# Tuning a minibinder against a prolyl 4-hydroxylase domain protein

The starting design is a 74-residue minibinder that rests its β-sheet against a helix and nearby loops of the target, a prolyl 4-hydroxylase alpha subunit Fe(2+) 2OG dioxygenase domain-containing protein from Gammaproteobacteria. All structures and outcomes here are computed, with nothing measured in the lab.

Target sequence: MELPPIDLPQGVFIHELPGAEALNQQILRDFLAHEHDEAIKRTHLIDGRFENIYLATEQVPAMQTVVQQARQAAREFLSLSSPLKAGFWFNAMYPGHATGVHTHDDDDECLSGVYYVTAPENSGDLILHTQEGLFTLTPKAGRFVFFPPEMPHEVSENQSQAFRLSVGMNFGPAAG

Starting binder: MKLLEKVMEKYPPYPGGDGYFVVYLFFNKKVYTFRMTEEELKEFLKELKKEYGGKYEVEINEKKKIVFIDFKED

Binder Tyr24, Phe26, Ile66 and Phe68 cover a hydrophobic patch on the target helix, formed by Leu28, Leu32 and Ala33. Around it, binder Glu59 and Asp70 form salt bridges with target Arg29, and binder Lys64 with target Asp37. The binder's second strand runs along the target loop from Gln161 to Phe163. Every mutation below is in the binder.

## Trial 1: F27N, K30L and T33Q

Do F27N, K30L and T33Q favour predicted binding or disfavour it?

Result: They favour it, and all three are carried forward.

On the second strand, Lys30 touches only target Ala162, whereas leucine also packs against Thr118 and Phe163, plausibly a better match for this largely nonpolar spot. Gln33 keeps threonine's contact with target Tyr94, adds Ala162 and Phe163, and hydrogen-bonds to the backbone of Gln161 and Phe163. Loop position 27 has no lasting contact either way.

The pose also shifts: binder Phe21 and Ile66 gain target Leu32, while binder Tyr14 leaves target His36 and Tyr94. No single mutation can take the credit.

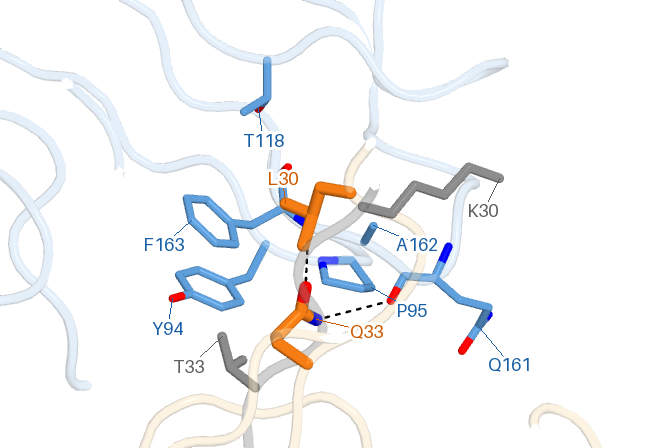
T33Q and K30L near target Tyr94, Thr118 and Gln161 to Phe163, with old side chains gray, new ones orange and target residues blue. Only one of the repeated predictions is pictured each time, with dashes for its possible hydrogen bonds; the text counts only contacts that most of the models share.

## Trial 2: L25F, F26I and V31I

Evaluate L25F, F26I and V31I: is the predicted binder better, worse or equivalent?

Result: Worse, so the mutations are dropped.

On the first strand, Phe25 gains a contact with target Leu28, while neither residue at 26 holds one in this pose. Ile31, like valine, only grazes target Gln161 and Ala162. Elsewhere, binder Tyr14 regains target Tyr94, but binder Phe68 loses target Leu28 and binder Leu30 loses target Thr118. The new bulk may disturb the existing packing.

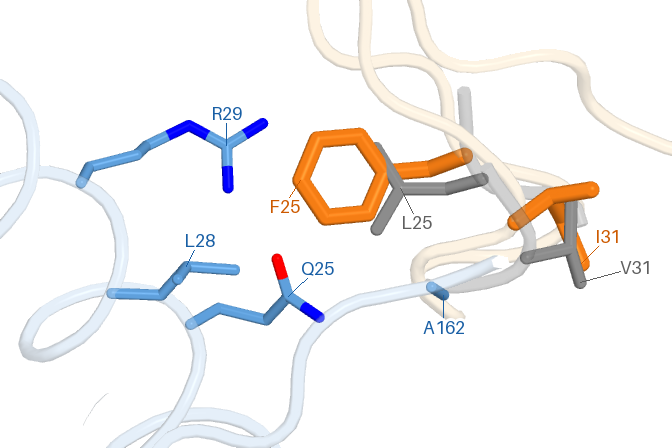
L25F and V31I with target Gln25, Leu28, Arg29 and Ala162.

## Trial 3: N28F, L30F and K64R

Is the variant with N28F, L30F and K64R predicted to bind more strongly?

Result: No, far more weakly, and it is set aside.

In the best design so far, binder Asn28 hydrogen-bonds to target Glu21 and Gln25, Leu30 sits against target Phe163, and Lys64 pairs with target Asp37. The variant has no reliable pose from which to read new contacts. Arginine keeps the charge, so the bulky rings are likelier suspects, though neither is isolated.

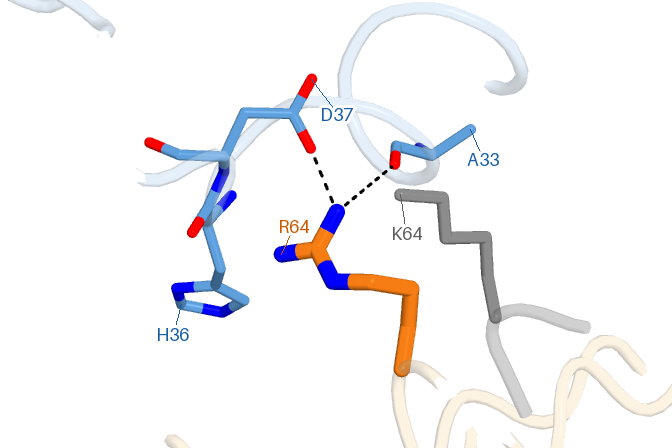
K64R beside target Ala33, His36 and Asp37.

## Trial 4: L30Y

Does L30Y compromise predicted binding?

Result: Yes, severely. Leucine stays.

Binder Leu30 nestles against target Thr118, Ala162 and Phe163; with tyrosine, the binder cannot be placed with confidence. Since flexible lysine also allows a pose, the site probably lacks room for a rigid ring, which would fit the Phe30 variant too.

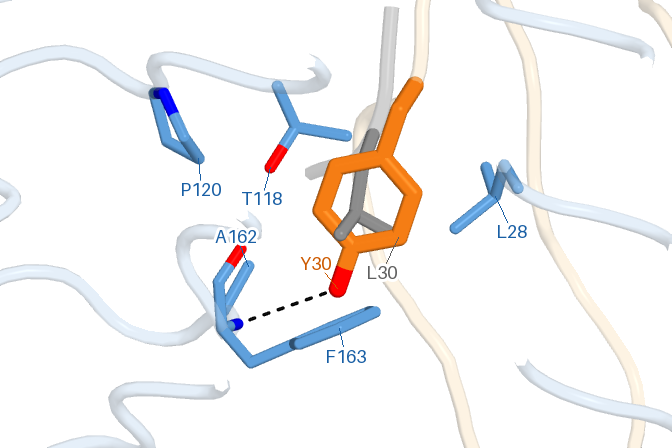
L30Y among target Leu28, Thr118, Pro120, Ala162 and Phe163.

## Trial 5: M8K

Is M8K predicted to favour binding or disfavour it?

Result: It favours it, and Lys8 joins the best design so far.

Met8, on the binder's first helix, packs against target Gln161. Lysine preserves that contact and adds a hydrogen bond to the same residue. The likely benefit is a similarly long side chain whose tip can donate to glutamine's oxygen.

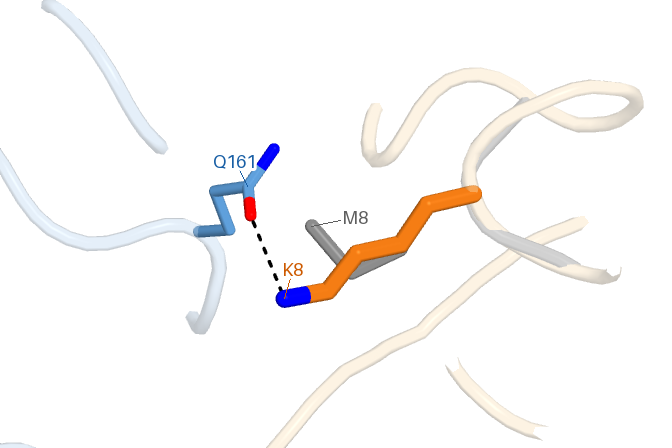
M8K next to target Gln161.

## Trial 6: F68Y

Evaluate F68Y: a better, worse or equivalent binder in the prediction?

Result: A far worse binder. Phenylalanine is kept.

Phe68, on the binder's fourth strand, lies across target Leu28, Arg29 and Leu32. Tyrosine adds only a hydroxyl, yet the pose becomes uncertain. The patch seems to need a nonpolar group of closely matched shape; a buried hydroxyl could crowd it or give up water without finding a partner.

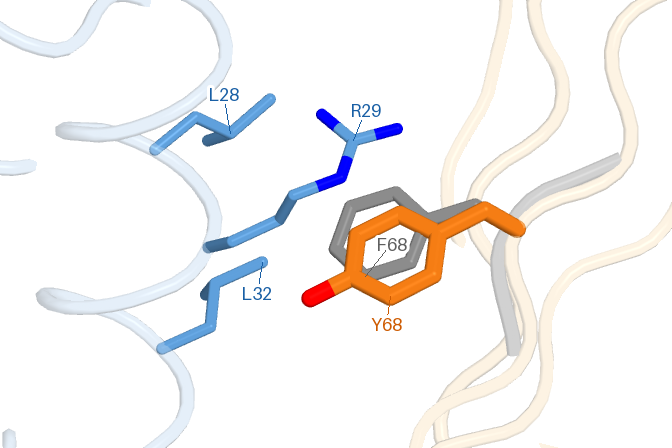
F68Y laid onto the earlier design's pose, with target Leu28, Arg29 and Leu32.

## Trial 7: K8E, P15K and F68L

Do K8E, P15K and F68L make a stronger predicted binder?

Result: No, a much weaker one, and none is kept.

No dependable pose emerges. Glutamate replaces the binder lysine that bonds to target Gln161, lysine replaces a loop proline resting on target Tyr94, and leucine offers the target helix less surface than Phe68. Any of these could contribute, so this does not show whether leucine alone would serve.

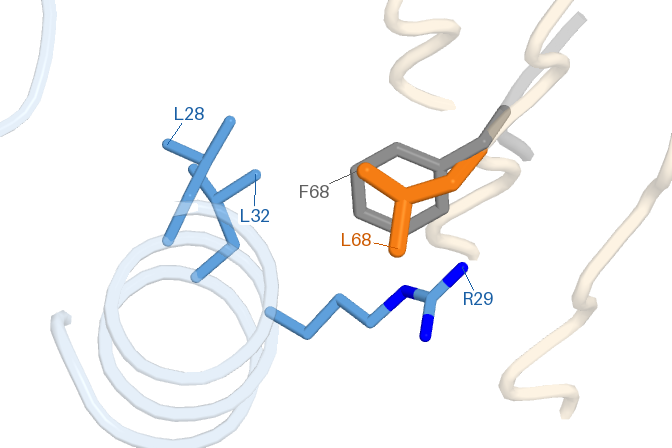
F68L facing target Leu28, Arg29 and Leu32.

## Trial 8: K8Y, V31A and K64D

Do K8Y, V31A and K64D compromise binding in the prediction?

Result: Yes, binding is predicted to weaken, and the variant is dropped.

Binder Tyr8 loses lysine's hold on target Gln161. Asp64 still touches target Ala33, but gives up the hydrogen bond to its backbone and the salt bridge to Asp37, whose charge it now shares. Ala31 brushes the target loop much as valine does. The lost polar contacts are a plausible joint cause.

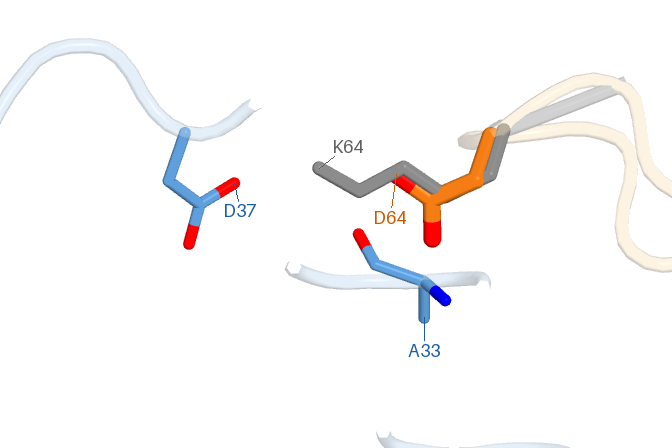
K64D near target Ala33 and Asp37.

## Trial 9: L30P, Q33I and I69V

Are L30P, Q33I and I69V expected to favour binding or disfavour it?

Result: They strongly disfavour it and are discarded.

The binding mode becomes unclear. Proline removes Leu30's side chain from target Phe163 and fits poorly in strands. Isoleucine cannot reproduce Gln33's side-chain hydrogen bonding at the target loop. Binder Ile69 has no stable target contact to lose, so suspicion falls mainly on the other two.

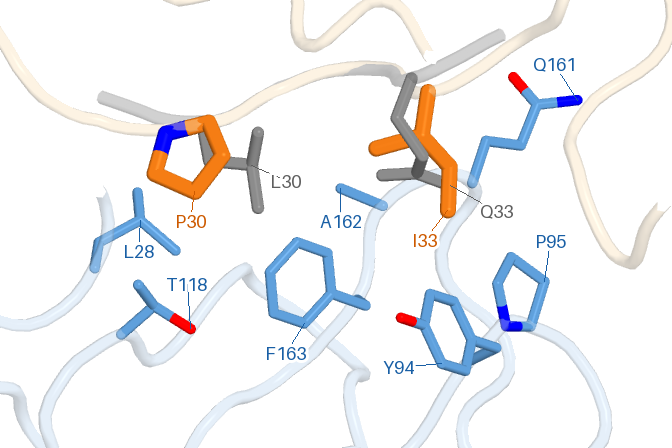
Q33I and L30P with target Tyr94, Thr118 and Gln161 to Phe163.

## Trial 10: E59S, K64M and F68Y

Evaluate E59S, K64M and F68Y: better, worse or equivalent predicted binding?

Result: Far worse. The best design so far stands.

The variant has no trustworthy placement. Serine and methionine remove the charges that pair binder Glu59 with target Arg29 and binder Lys64 with target Asp37. However, F68Y is highly damaging by itself, so the value of those salt bridges cannot be read here.

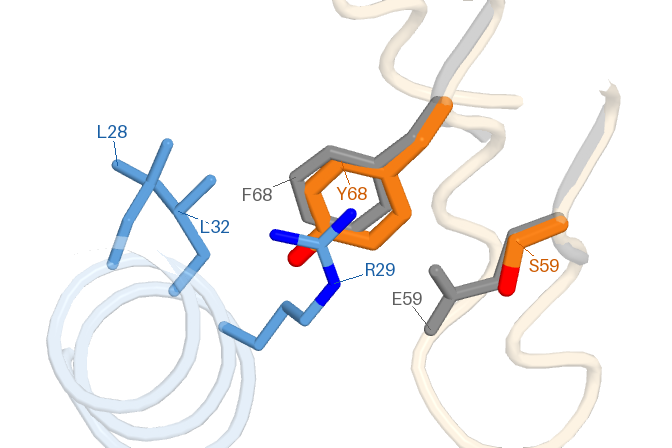
F68Y and E59S laid onto the earlier design's pose, with target Leu28, Arg29 and Leu32.

## Trial 11: L30F, Y32I and F68D

Is the variant carrying L30F, Y32I and F68D a stronger predicted binder?

Result: No, it is far weaker and is left behind.

A convincing pose is lacking. Binder position 30 again receives a ring beside target Phe163, isoleucine replaces the Tyr32 that leans on target Gln161, and Asp68 puts a charge where phenylalanine covers the target leucines. Both contact regions change, so the blame cannot be divided.

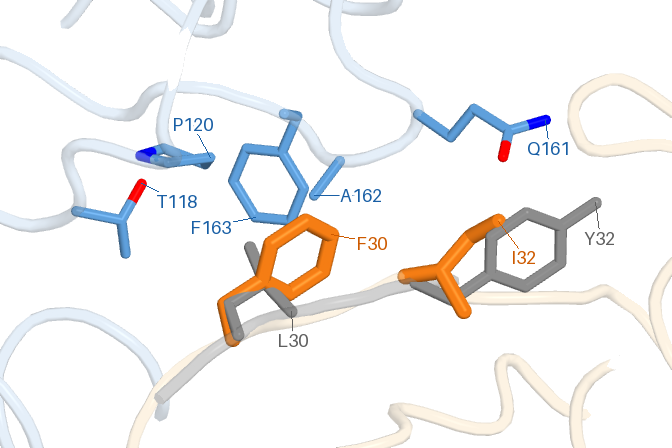
L30F and Y32I laid onto the earlier design's pose, with target Thr118, Pro120 and Gln161 to Phe163.

## Trial 12: N28G

Is N28G expected to compromise binding?

Result: No, predicted binding is about the same. Without a gain, asparagine stays.

Asn28, in a binder loop, packs against target Gln25. Glycine loses that packing but hydrogen-bonds to Gln25 through its backbone. The side chain appears dispensable, perhaps because the main chain can supply a contact.

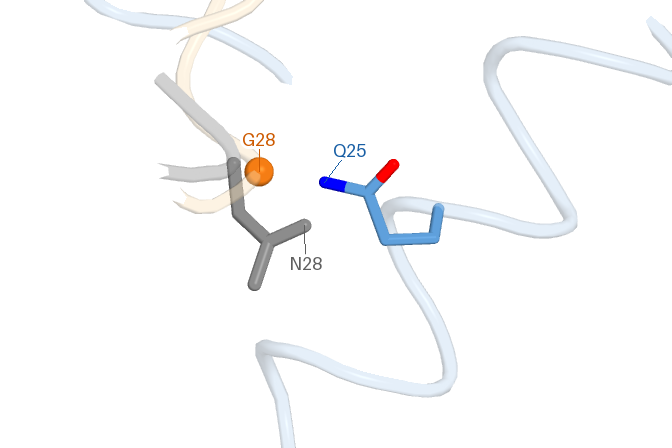
N28G beside target Gln25.

## Trial 13: G16E, K50E and K63E

Do G16E, K50E and K63E favour or disfavour computed binding?

Result: They favour it, and all three enter the best design so far.

Binder positions 16 and 63 lie in loops and 50 in the second helix. None keeps a steady target contact before or after. The binder becomes more negative, but the contacts do not explain the gain.

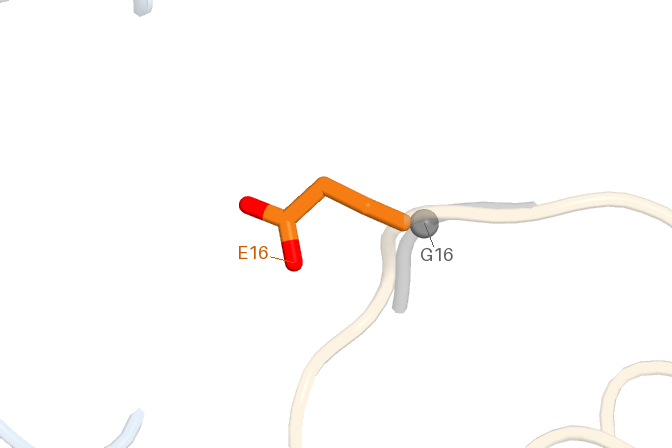
G16E, with no target residue close enough to be drawn.

## Trial 14: Y32L, Q33F and I66T

Evaluate Y32L, Q33F and I66T: is the modelled binder better, worse or equivalent?

Result: Much worse, so the set is dropped.

The complex is no longer confidently modelled. Leucine replaces binder Tyr32 at target Gln161, and phenylalanine has no side-chain hydrogen bonds to offer in place of Gln33's. Threonine is smaller and more polar than the Ile66 covering target Leu32 and Ala33. Each could weaken the fit.

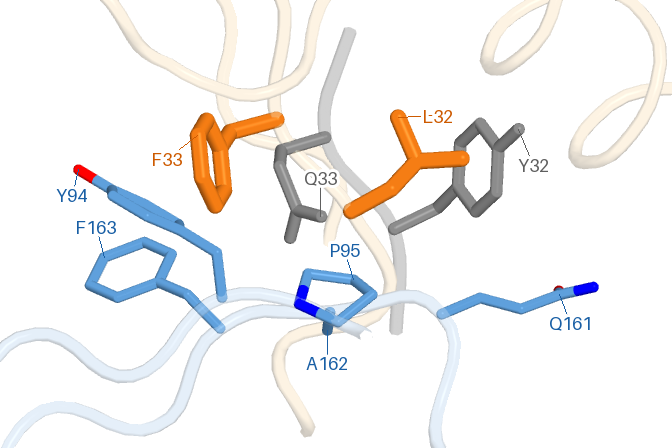
Q33F and Y32L with target Tyr94, Pro95 and Gln161 to Phe163.

## Trial 15: Q33H, N61S and F68Y

Are Q33H, N61S and F68Y predicted to strengthen binding?

Result: No, they weaken it greatly and are not kept.

The pose is unresolved. Histidine can hydrogen-bond, but may not meet the target backbone as binder Gln33 does. Serine replaces Asn61, which only skims target Ala33. Because F68Y alone can account for the drop, the other mutations remain unjudged.

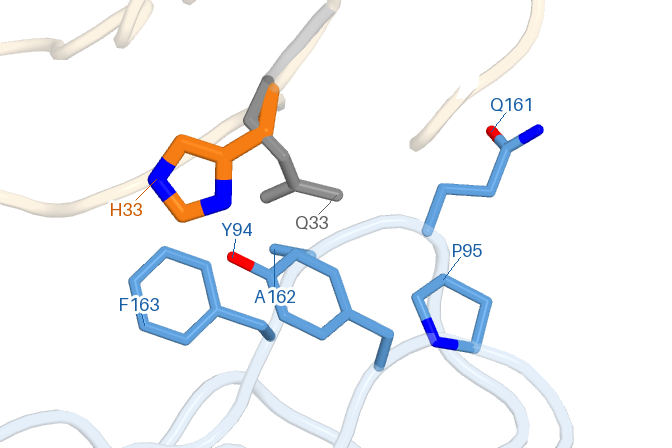
Q33H laid onto the earlier design's pose, with target Tyr94, Pro95 and Gln161 to Phe163.

## Trial 16: F68D

Does F68D compromise modelled binding?

Result: Yes, badly. Phe68 remains.

Replacing the ring that covers target Leu28, Arg29 and Leu32 leaves no credible pose. Aspartate might seem a partner for Arg29, but it is short, charged and poorly suited to leucines. As with tyrosine, the inference is that this patch needs well-fitted nonpolar cover.

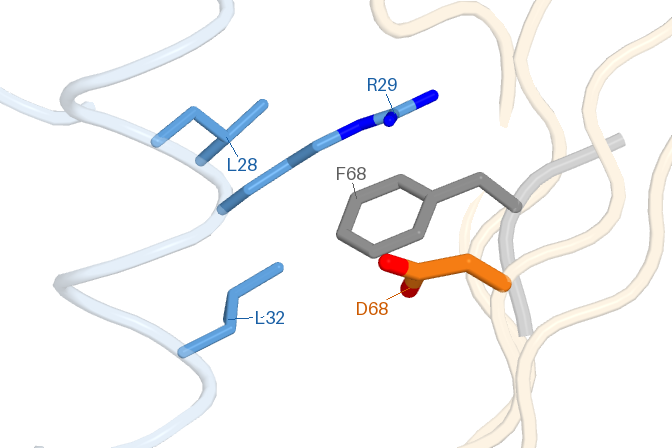
F68D facing target Leu28, Arg29 and Leu32.

## The final design

The best design overall comes from trial 13 and carries M8K, G16E, F27N, K30L, T33Q, K50E and K63E. It is predicted to bind far better than the start, with a confidently modelled interface.

Final binder: MKLLEKVKEKYPPYPEGDGYFVVYLFNNKLVYQFRMTEEELKEFLKELKEEYGGKYEVEINEEKKIVFIDFKED

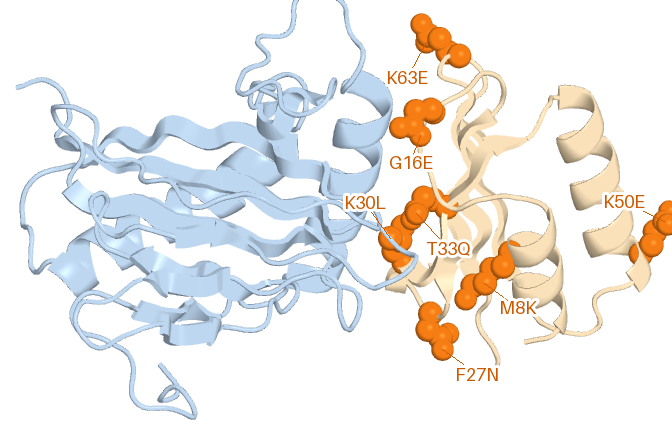
The whole final complex, target pale blue and binder pale orange, with side chains that differ from the start as orange spheres.

## What this target wants from a binder

The predictions favour nonpolar cover on the target helix: binder Phe68 over Leu28, Arg29 and Leu32, supported by binder Phe21 and Ile66. At the target's Gln161 to Phe163 loop, they favour an aliphatic leucine at binder position 30, a glutamine at 33 that reaches the backbone, and a hydrogen-bonding lysine at 8. The evidence is most direct for positions 8, 30 and 68, each changed alone.

Binder Glu59 and Lys64 complement target Arg29 and Asp37, and binder Tyr32 rests on target Gln161, though none is tested separately. Binder position 28 tolerates glycine, and glutamates at 16, 50 and 63 help as a group for unexplained reasons.

Above all, the predictions argue against a hydroxyl or negative charge at binder position 68 and an aromatic ring at 30. More tentatively, they discourage replacing Gln33 or removing the binder's salt bridges.